The starting design is a nanobody of 124 residues, modelled against a largely helical face of a bacterial Tsi6 domain-containing protein.

Target sequence: MTKDKAIDIVVYTLEKSFEILQNNSTWQPIVSVRNQLKYILEALRNENDRFKLNEINIGLYAVREFENDYNDFADRLHEVSGICRLMIKGKL

Starting nanobody: QVQLVESGGGLVQAGGSLRLSCAASERTVGIVGMGWFRQAPGKEREFVAAIDWIERSTDYADSVKGRFTISRDNNKNTISLQMNSLKPEDTAVYYCAAILGLKDMSREENVNHWGQGTQVTVSS

Modelled complex:
């Protein structure tokens, strides 16, 4: 996976996070997921540090909160979780 | 690299309307927003309007609020600027802009890619 492809996946997932709940700002799981996705994008672009990558838990949210009602979005969150593992290993 | 192509500029009488379009290249790696700046002769380039892909929000310069409307075309990396109630003061070269970072698009220094510009002339 290239860095450019990883960026595209994260941007798409972040865009979807606002699409599926239409800017809902009060439901903690979507707010947390959006904030984590913004951090991952910034870290991937070298616009932020990578110290918080080990604290990312969007994969847990995918299983617990989104899998049943927003399955495609849950799949995107799992993809981004995989990107984070590659970033931690220094492969992205 | 992102390529931006503007269209829709031209000559119009005061009070008239124009619609500008800007298309990003087929390959739209990581664009998080697009917008418009303009530069009148002898003046600095100024922010006009922007639309954010992520939160789907719009922003406008005070001088164009209520007259100009920016929109994104149907899941494409294409934006439009509908310009109504045009004034001679709106005469400028209009530049399409794209941003790749989560930064304030109204600030010129945050723009990553520019179009070549399209002339808008508003006659009195």
């Amino acid at each position: 996976m290239t860095k450019d492809k990883a960026i595209d996946i994260v941007v798409y997932t972040l865009e979807k996070s606002f699409e599926i709940l239409q800017n809902n700002s009060t439901w903690q799981p979507i707010v947390s997921v959006r904030n984590q996705l913004k951090y991952i994008l910034e870290a991937l672009r070298n616009e932020n540090d990578r110290f918080k990558l080990n604290e990312i838990n969007i994969g847990l949210y995918a299983v617990r909160e989104f899998e049943n009602d927003y399955n495609d979005f849950a799949d995107r969150l799992h993809e981004v979780s995989g990107i984070c593992r590659l970033m931690i290993k220094g492969k992205l | 690299q992102v390529q931006l192509v503007e269209s829709g500029g031209g000559l119009v009488q005061a009070g008239g309307s124009l619609r500008l379009s800007c298309a990003a290249s087929e390959r739209t790696v990581g664009i998080v927003g697009m917008g418009w700046f303009r530069q009148a002769p002898g003046k600095e380039r100024e922010f006009v309007a922007a639309i954010d892909w992520i939160e789907r929000s719009t922003d406008y310069a005070d001088s164009v609020k209520g007259r100009f409307t920016i929109s994104r075309d149907n899941n494409k990396n294409t934006i439009s600027l509908q310009m109504n109630s045009l004034k001679p003061e709106d005469t400028a070269v209009y530049y399409c802009a794209a941003i790749l970072g989560l930064k304030d698009m109204s600030r010129e220094e945050n723009v990553n890619h520019w179009g070549q510009g399209t002339q808008v002339t508003v006659s009195s």

Every structure and outcome here is computed, not measured. Numbering runs sequentially along each chain, without an antibody scheme.

In CDR1, the backbone of Gly30 hydrogen-bonds to target Arg45, and Val32 rests on target Val11. In CDR2, Ile54 lies against target Leu14 and Phe18. Binder Glu55 also touches Phe18, makes a backbone hydrogen bond to target Asn23 and pairs with target Lys38. Binder Arg56 and framework Arg72 form salt bridges with target Glu19 and Glu15, respectively. In CDR3, the Leu100 backbone bonds to target Arg45, while Leu102 leans on target Lys38 and Leu41. The best design at each stage serves as the template for the next variant.

## Variant 1: positions 55 and 100

Against the starting template, leucine in place of Glu55 together with glutamate in place of Leu100 likely loses on binding. The variant has no reliable pose. Leucine cannot reproduce the salt bridge to target Lys38, and glutamate adds a charge where the backbone was doing the bonding to target Arg45. Either could be responsible, and neither is kept.

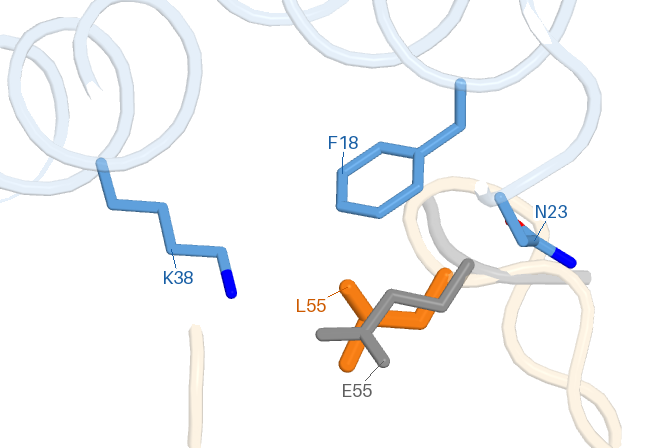
Leucine in place of Glu55, overlaid on the earlier pose near target Phe18, Asn23 and Lys38, with the old side chain gray, the new one orange and target residues blue. Only one of the repeated predictions is pictured each time, with dashes for its possible hydrogen bonds; the text follows the consensus of the predictions, so the two can differ.

## Variant 2: positions 31 and 56

Threonine in place of both Ile31 and Arg56 yields a predicted looser binder, so the template stands. Again the pose is uncertain. Ile31 only grazed target Val11, whereas Arg56 packed and paired with target Glu19. Losing that long, positive side chain is a plausible cost, though the mutations are not separated.

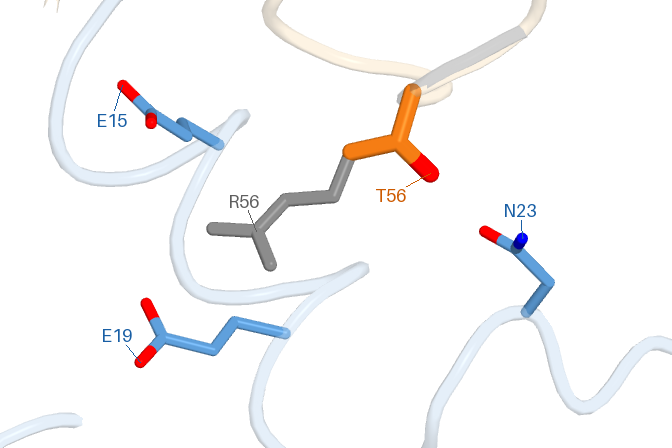
Threonine in place of Arg56, overlaid on the earlier pose near target Glu15, Glu19 and Asn23.

## Variant 3: position 32

With phenylalanine in place of Val32, the binder is expected to lose affinity, and valine stays. Valine sat against target Val11, while the aromatic variant finds no dependable placement. I infer that this hydrophobic contact has little room for a ring.

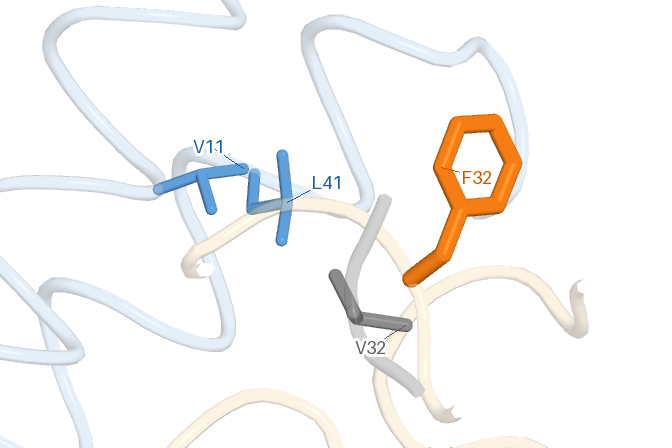
Phenylalanine in place of Val32, overlaid on the earlier pose near target Val11 and Leu41.

## Variant 4: position 103

The predicted consequence of leucine in place of Lys103 is essentially preserved binding. This CDR3 lysine only brushed Glu47, in a target loop, and leucine makes no lasting contact. The position seems to contribute little here, and the template keeps lysine.

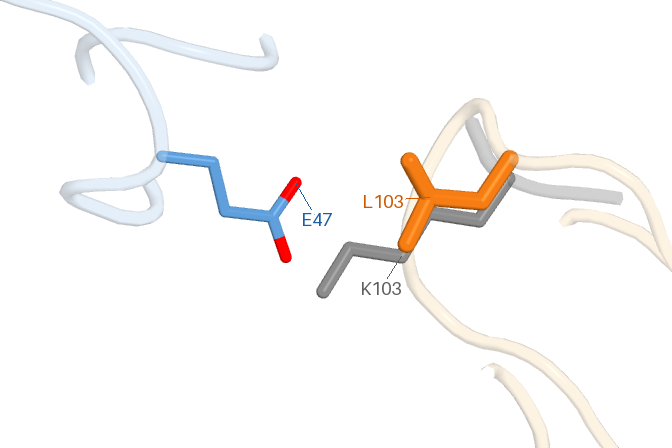
Leucine in place of Lys103, with target Glu47.

## Variant 5: positions 30 and 101

Arginine in place of both Gly30 and Gly101 likely wins on binding, and this becomes the template. Residue 30 trades its backbone bond to target Arg45 for one to target Asp8 and packs against Val11. Residue 101 goes from skimming target Glu47 to packing and forming a salt bridge with it.

CDR2 adjusts too. Trp53 meets target Glu15, and target Arg34 gains a backbone bond from Ile54 and a salt bridge from Glu55. Those two binder residues leave target Phe18, and Arg56 stops packing against target Glu19. With so much moving, neither arginine can take the credit alone.

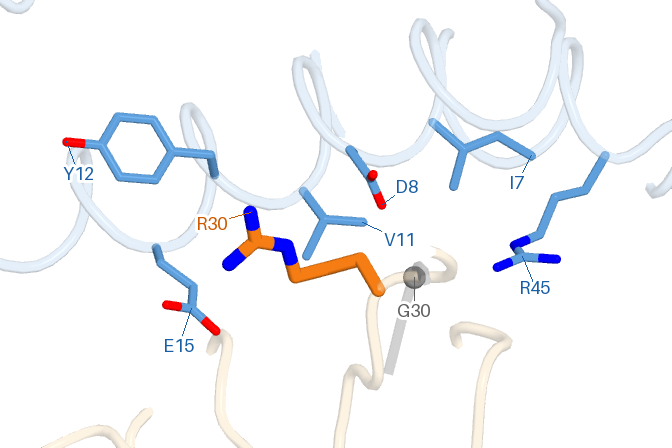
Arginine in place of Gly30, with target Ile7, Asp8, Val11, Tyr12, Glu15 and Arg45.

## Variant 6: position 53

Phenylalanine in place of Trp53 yields a tighter binder in the model and is carried forward. Tryptophan lay against target Glu15, which the smaller ring scarcely reaches. Less bulk beside that carboxylate may help, but no new contact explains the gain.

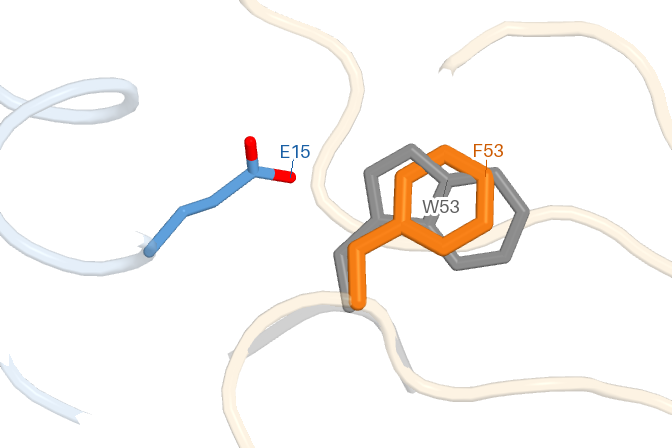
Phenylalanine in place of Trp53, with target Glu15.

## Variant 7: position 31

The variant with lysine in place of Ile31 is predicted to lose affinity and is dropped. Isoleucine lightly touched target Val11 and Glu15; lysine only grazes Val11 and finds no salt bridge. Elsewhere, Arg30 gains packing with target Tyr12, and Ile54 and Glu55 return to target Phe18. However, Glu55 loses target Arg34, and Arg56 loses its contacts with Phe18 and the target's Glu15 backbone. The cost may therefore be indirect, through the seating of CDR2.

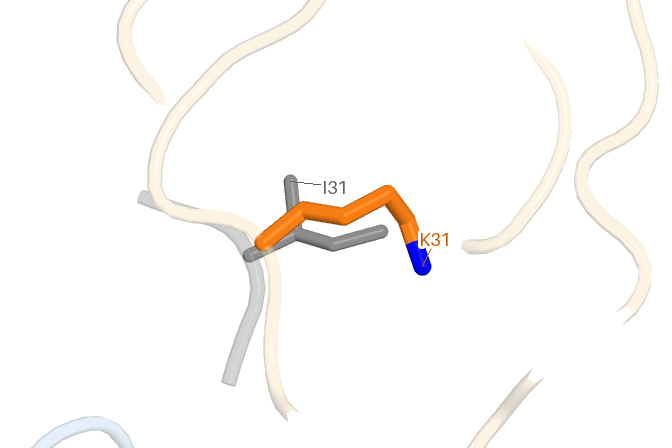
Lysine in place of Ile31, with no target residue near enough to draw.

## Variant 8: position 31

The computed consequence of leucine in place of Ile31 is strengthened binding, and leucine joins the template. Both isomers make the same faint contacts with target Val11 and Glu15, so the interface offers no explanation. Perhaps moving the branch away from the backbone suits the conformation of CDR1.

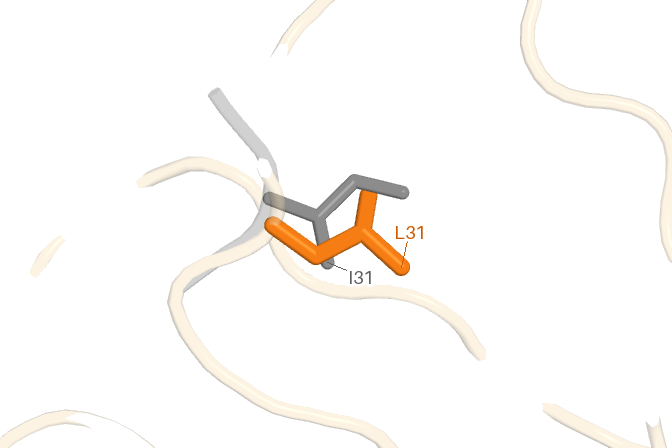
Leucine in place of Ile31, with no target residue near enough to draw.

## Variant 9: position 101

Against the template, serine in place of Arg101 likely wins on binding, and it is kept. Packing and a salt bridge with target Glu47 give way to a hydrogen bond with the same residue. A short hydroxyl side chain may satisfy that carboxylate without the cost of immobilizing a flexible arginine.

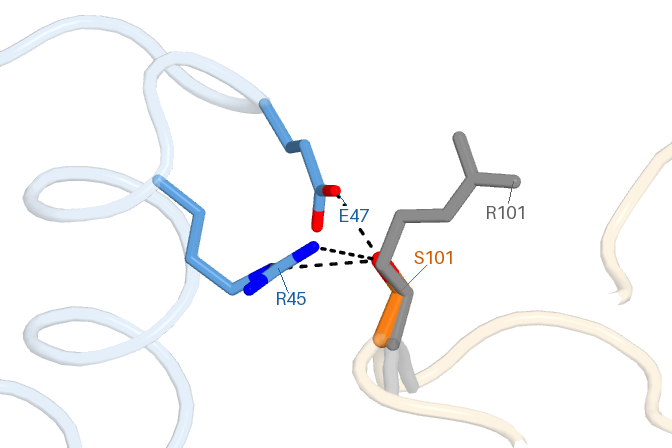
Serine in place of Arg101, with target Arg45 and Glu47.

## Variant 10: position 30

Glycine in place of Arg30 yields a binder predicted to be about equivalent to the template, which retains arginine. By now Arg30 lies across target Asp8, Val11 and Tyr12 and forms a salt bridge with Asp8. Glycine offers just a backbone bond to Asp8, while binder Val29 picks up target Ile7. For all its contacts, the arginine apparently brings little net benefit.

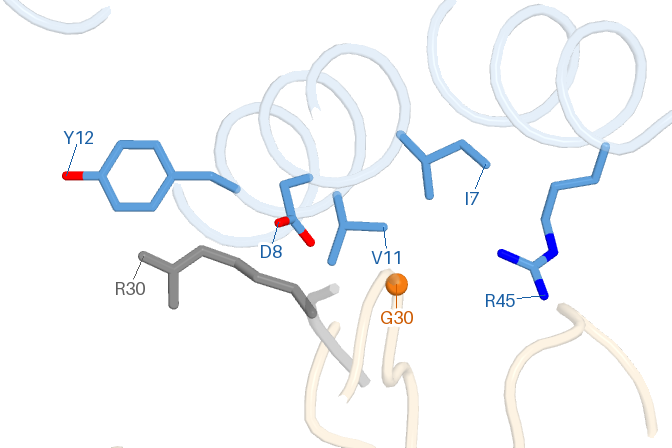
Glycine in place of Arg30, with target Ile7, Asp8, Val11, Tyr12 and Arg45.

## Variant 11: positions 29 and 100

With isoleucine in place of Val29 and aspartate in place of Leu100, the binder is expected to lose affinity, and the template is unchanged. Valine packed against target Asp4, but isoleucine only skims Asp4 and Arg45. Asp100 keeps the backbone bond to target Arg45 and adds packing and a salt bridge, while Leu102 reaches target Glu42. These additions do not account for the loss, which could come from either mutation.

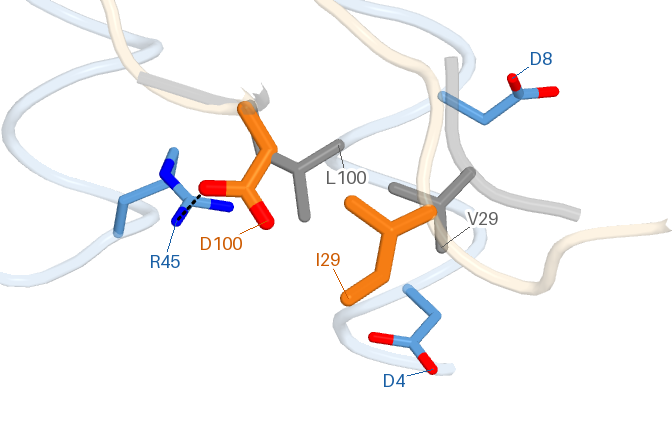
Isoleucine in place of Val29 and aspartate in place of Leu100, with target Asp4, Asp8 and Arg45.

## Variant 12: positions 29 and 30

The predicted consequence of serine in place of Val29 with glycine in place of Arg30 is strengthened binding, and both enter the template. Serine gives up valine's packing, lying only lightly against target Asp4 and Asp8. Glycine replaces the arginine contacts with backbone bonds to target Asp8 and Arg45. Since glycine alone tied, serine appears to make the difference in this pairing. A small polar residue may suit the acidic surroundings and let the backbone settle.

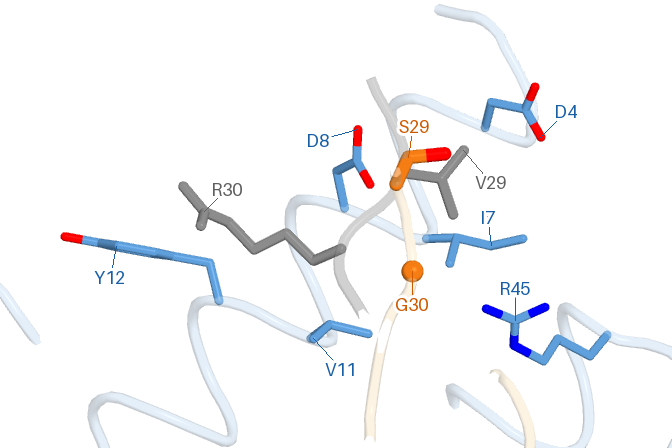
Serine in place of Val29 and glycine in place of Arg30, with target Asp4, Ile7, Asp8, Val11, Tyr12 and Arg45.

## Variant 13: positions 55 and 102

Aspartate in place of Glu55 with phenylalanine in place of Leu102 likely loses heavily on binding and is discarded. Phe102 extends leucine's contacts with target Lys38 and Leu41 to Leu14 and Glu42. The shorter Asp55 loses the salt bridges to target Arg34 and Lys38, instead touching Phe18 and bonding through its backbone to Asn23. Binder Ile54 swaps its Arg34 bond for Phe18 packing, and Arg56 releases target Glu15 and Phe18. The extra packing seems unable to offset a disrupted CDR2 network, whichever mutation causes it.

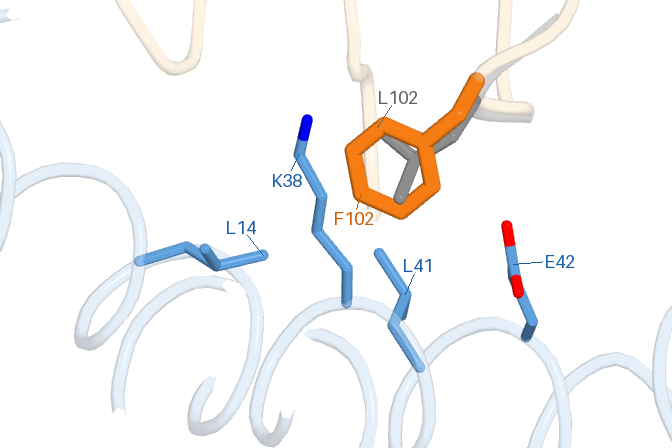
Phenylalanine in place of Leu102, with target Leu14, Lys38, Leu41 and Glu42.

## Variant 14: positions 31 and 55

Asparagine in place of Leu31 with aspartate in place of Glu55 yields a much looser binder by prediction, so neither is adopted. No trustworthy pose emerges. Leucine only grazed target Val11, while glutamate bridged target Arg34 and Lys38. A shorter acid and a more polar CDR1 are both plausible causes.

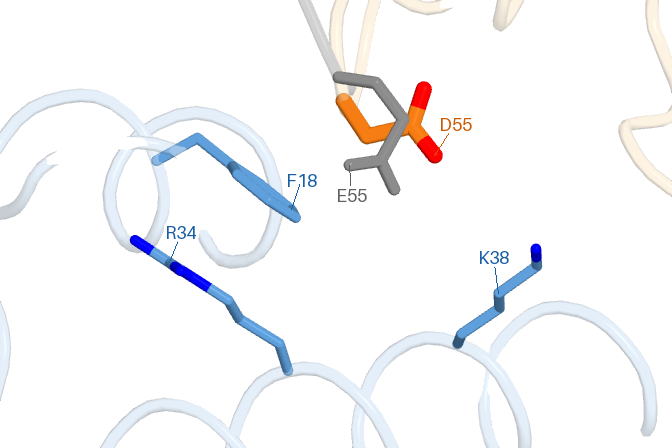
Aspartate in place of Glu55, with target Phe18, Arg34 and Lys38.

## Variant 15: positions 32 and 56

The variant with glycine in place of Val32 and serine in place of Arg56 is expected to lose a great deal of affinity and is set aside. Glycine hardly reaches target Val11, where valine packed. Serine still touches target Phe18 but lacks arginine's Glu19 salt bridge and its bond to the Glu15 backbone. In CDR3, Leu100 and Ser101 lose their bonds to target Arg45 and Glu47, although Lys103 now pairs with Glu47. Both truncations remove contacts, so the blame cannot be divided.

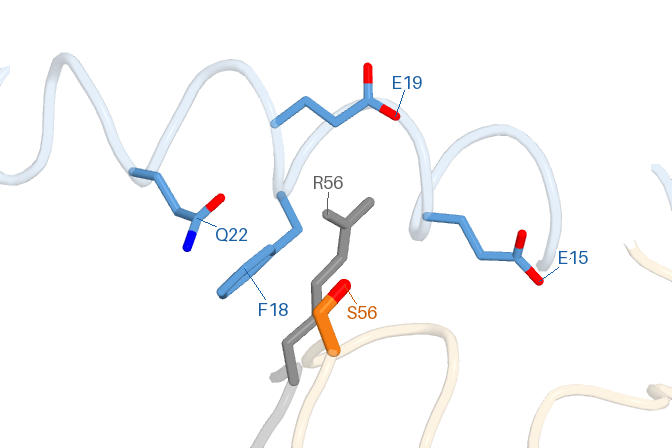
Serine in place of Arg56, with target Glu15, Phe18, Glu19 and Gln22.

## Variant 16: positions 55 and 100

The modelled consequence of aspartate in place of both Glu55 and Leu100 is greatly weakened binding, and the template stays. Here Asp55 preserves the salt bridges to target Arg34 and Lys38, and Asp100 keeps its backbone bond to target Arg45 while adding packing. Binder Arg56 loses its bond to the target's Glu15 backbone, which hardly explains so large a drop. Retaining the charge pairs is evidently not sufficient.

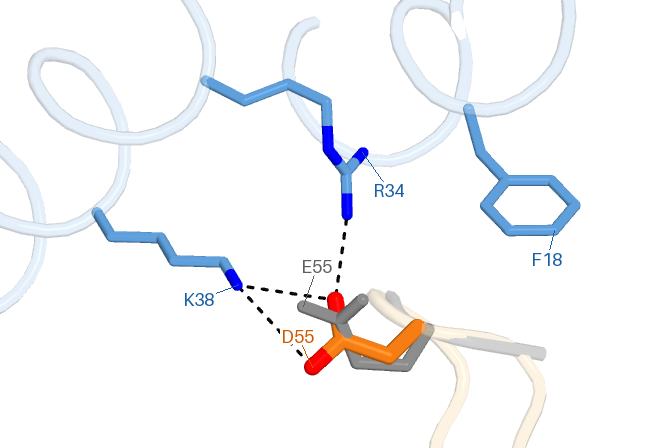
Aspartate in place of Glu55, with target Phe18, Arg34 and Lys38.

## Variant 17: positions 101 and 102

Asparagine in place of Ser101 with aspartate in place of Leu102 likely loses by a wide margin on binding and is not kept. Asparagine rests against target Glu47 without serine's hydrogen bond. Aspartate pairs with target Lys38 but abandons leucine's packing against Lys38 and Leu41, and binder Ile54 loses its bond to target Arg34. A charge probably suits this partly hydrophobic patch poorly, although the asparagine may share the cost.

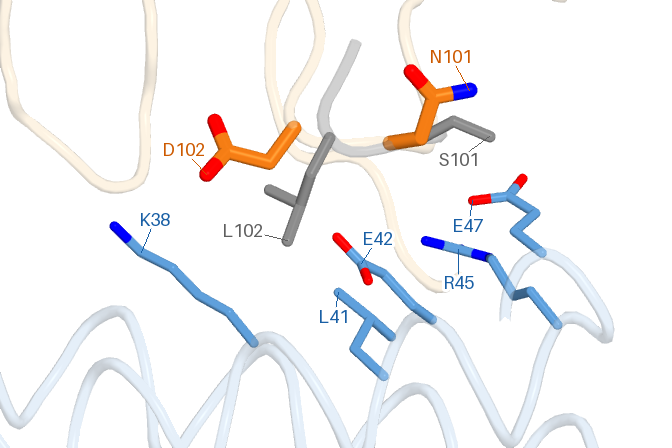
Aspartate in place of Leu102 and asparagine in place of Ser101, with target Lys38, Leu41, Glu42, Arg45 and Glu47.

## The final design and what the target wants

The best design is variant 12, which has a confidently modelled interface and is predicted to bind far better than the start. It carries serine in place of Val29, leucine in place of Ile31, phenylalanine in place of Trp53 and serine in place of Gly101.

Final nanobody: QVQLVESGGGLVQAGGSLRLSCAASERTSGLVGMGWFRQAPGKEREFVAAIDFIERSTDYADSVKGRFTISRDNNKNTISLQMNSLKPEDTAVYYCAAILSLKDMSREENVNHWGQGTQVTVSS

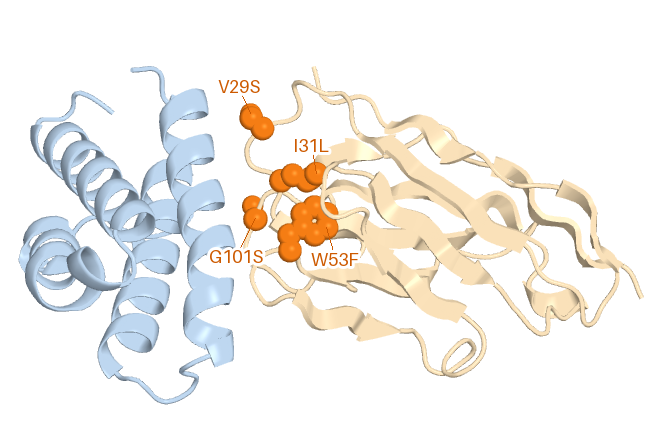
The final complex, with the target pale blue, the binder pale orange and side chains that differ from the start as orange spheres.

The predictions favor medium-sized aliphatic side chains on the target's hydrophobic spots: binder Val32 on Val11, Ile54 on Leu14, and Leu102 on Leu41 and Lys38. Around these they favor long charged residues, with binder Glu55 spanning target Arg34 and Lys38, Arg56 reaching Glu19 across Phe18, and Arg72 pairing with Glu15. Ile54 and Arg72 are never varied, and the evidence for positions 55, 56 and 102 comes from paired mutations.

Elsewhere, small side chains and backbone bonds serve well. Binder Gly30, next to Ser29, engages target Asp8 and Arg45, the Leu100 backbone also holds Arg45, and Ser101 bonds to target Glu47. Leu31 and Phe53 help with little direct contact.

The predictions argue against a ring at binder position 32 and lysine at 31. Less directly, they disfavor shortening Glu55 or Arg56, an acid at 100, and an acid or ring at 102. On this surface, an added salt bridge or broader packing does not by itself signal better predicted binding.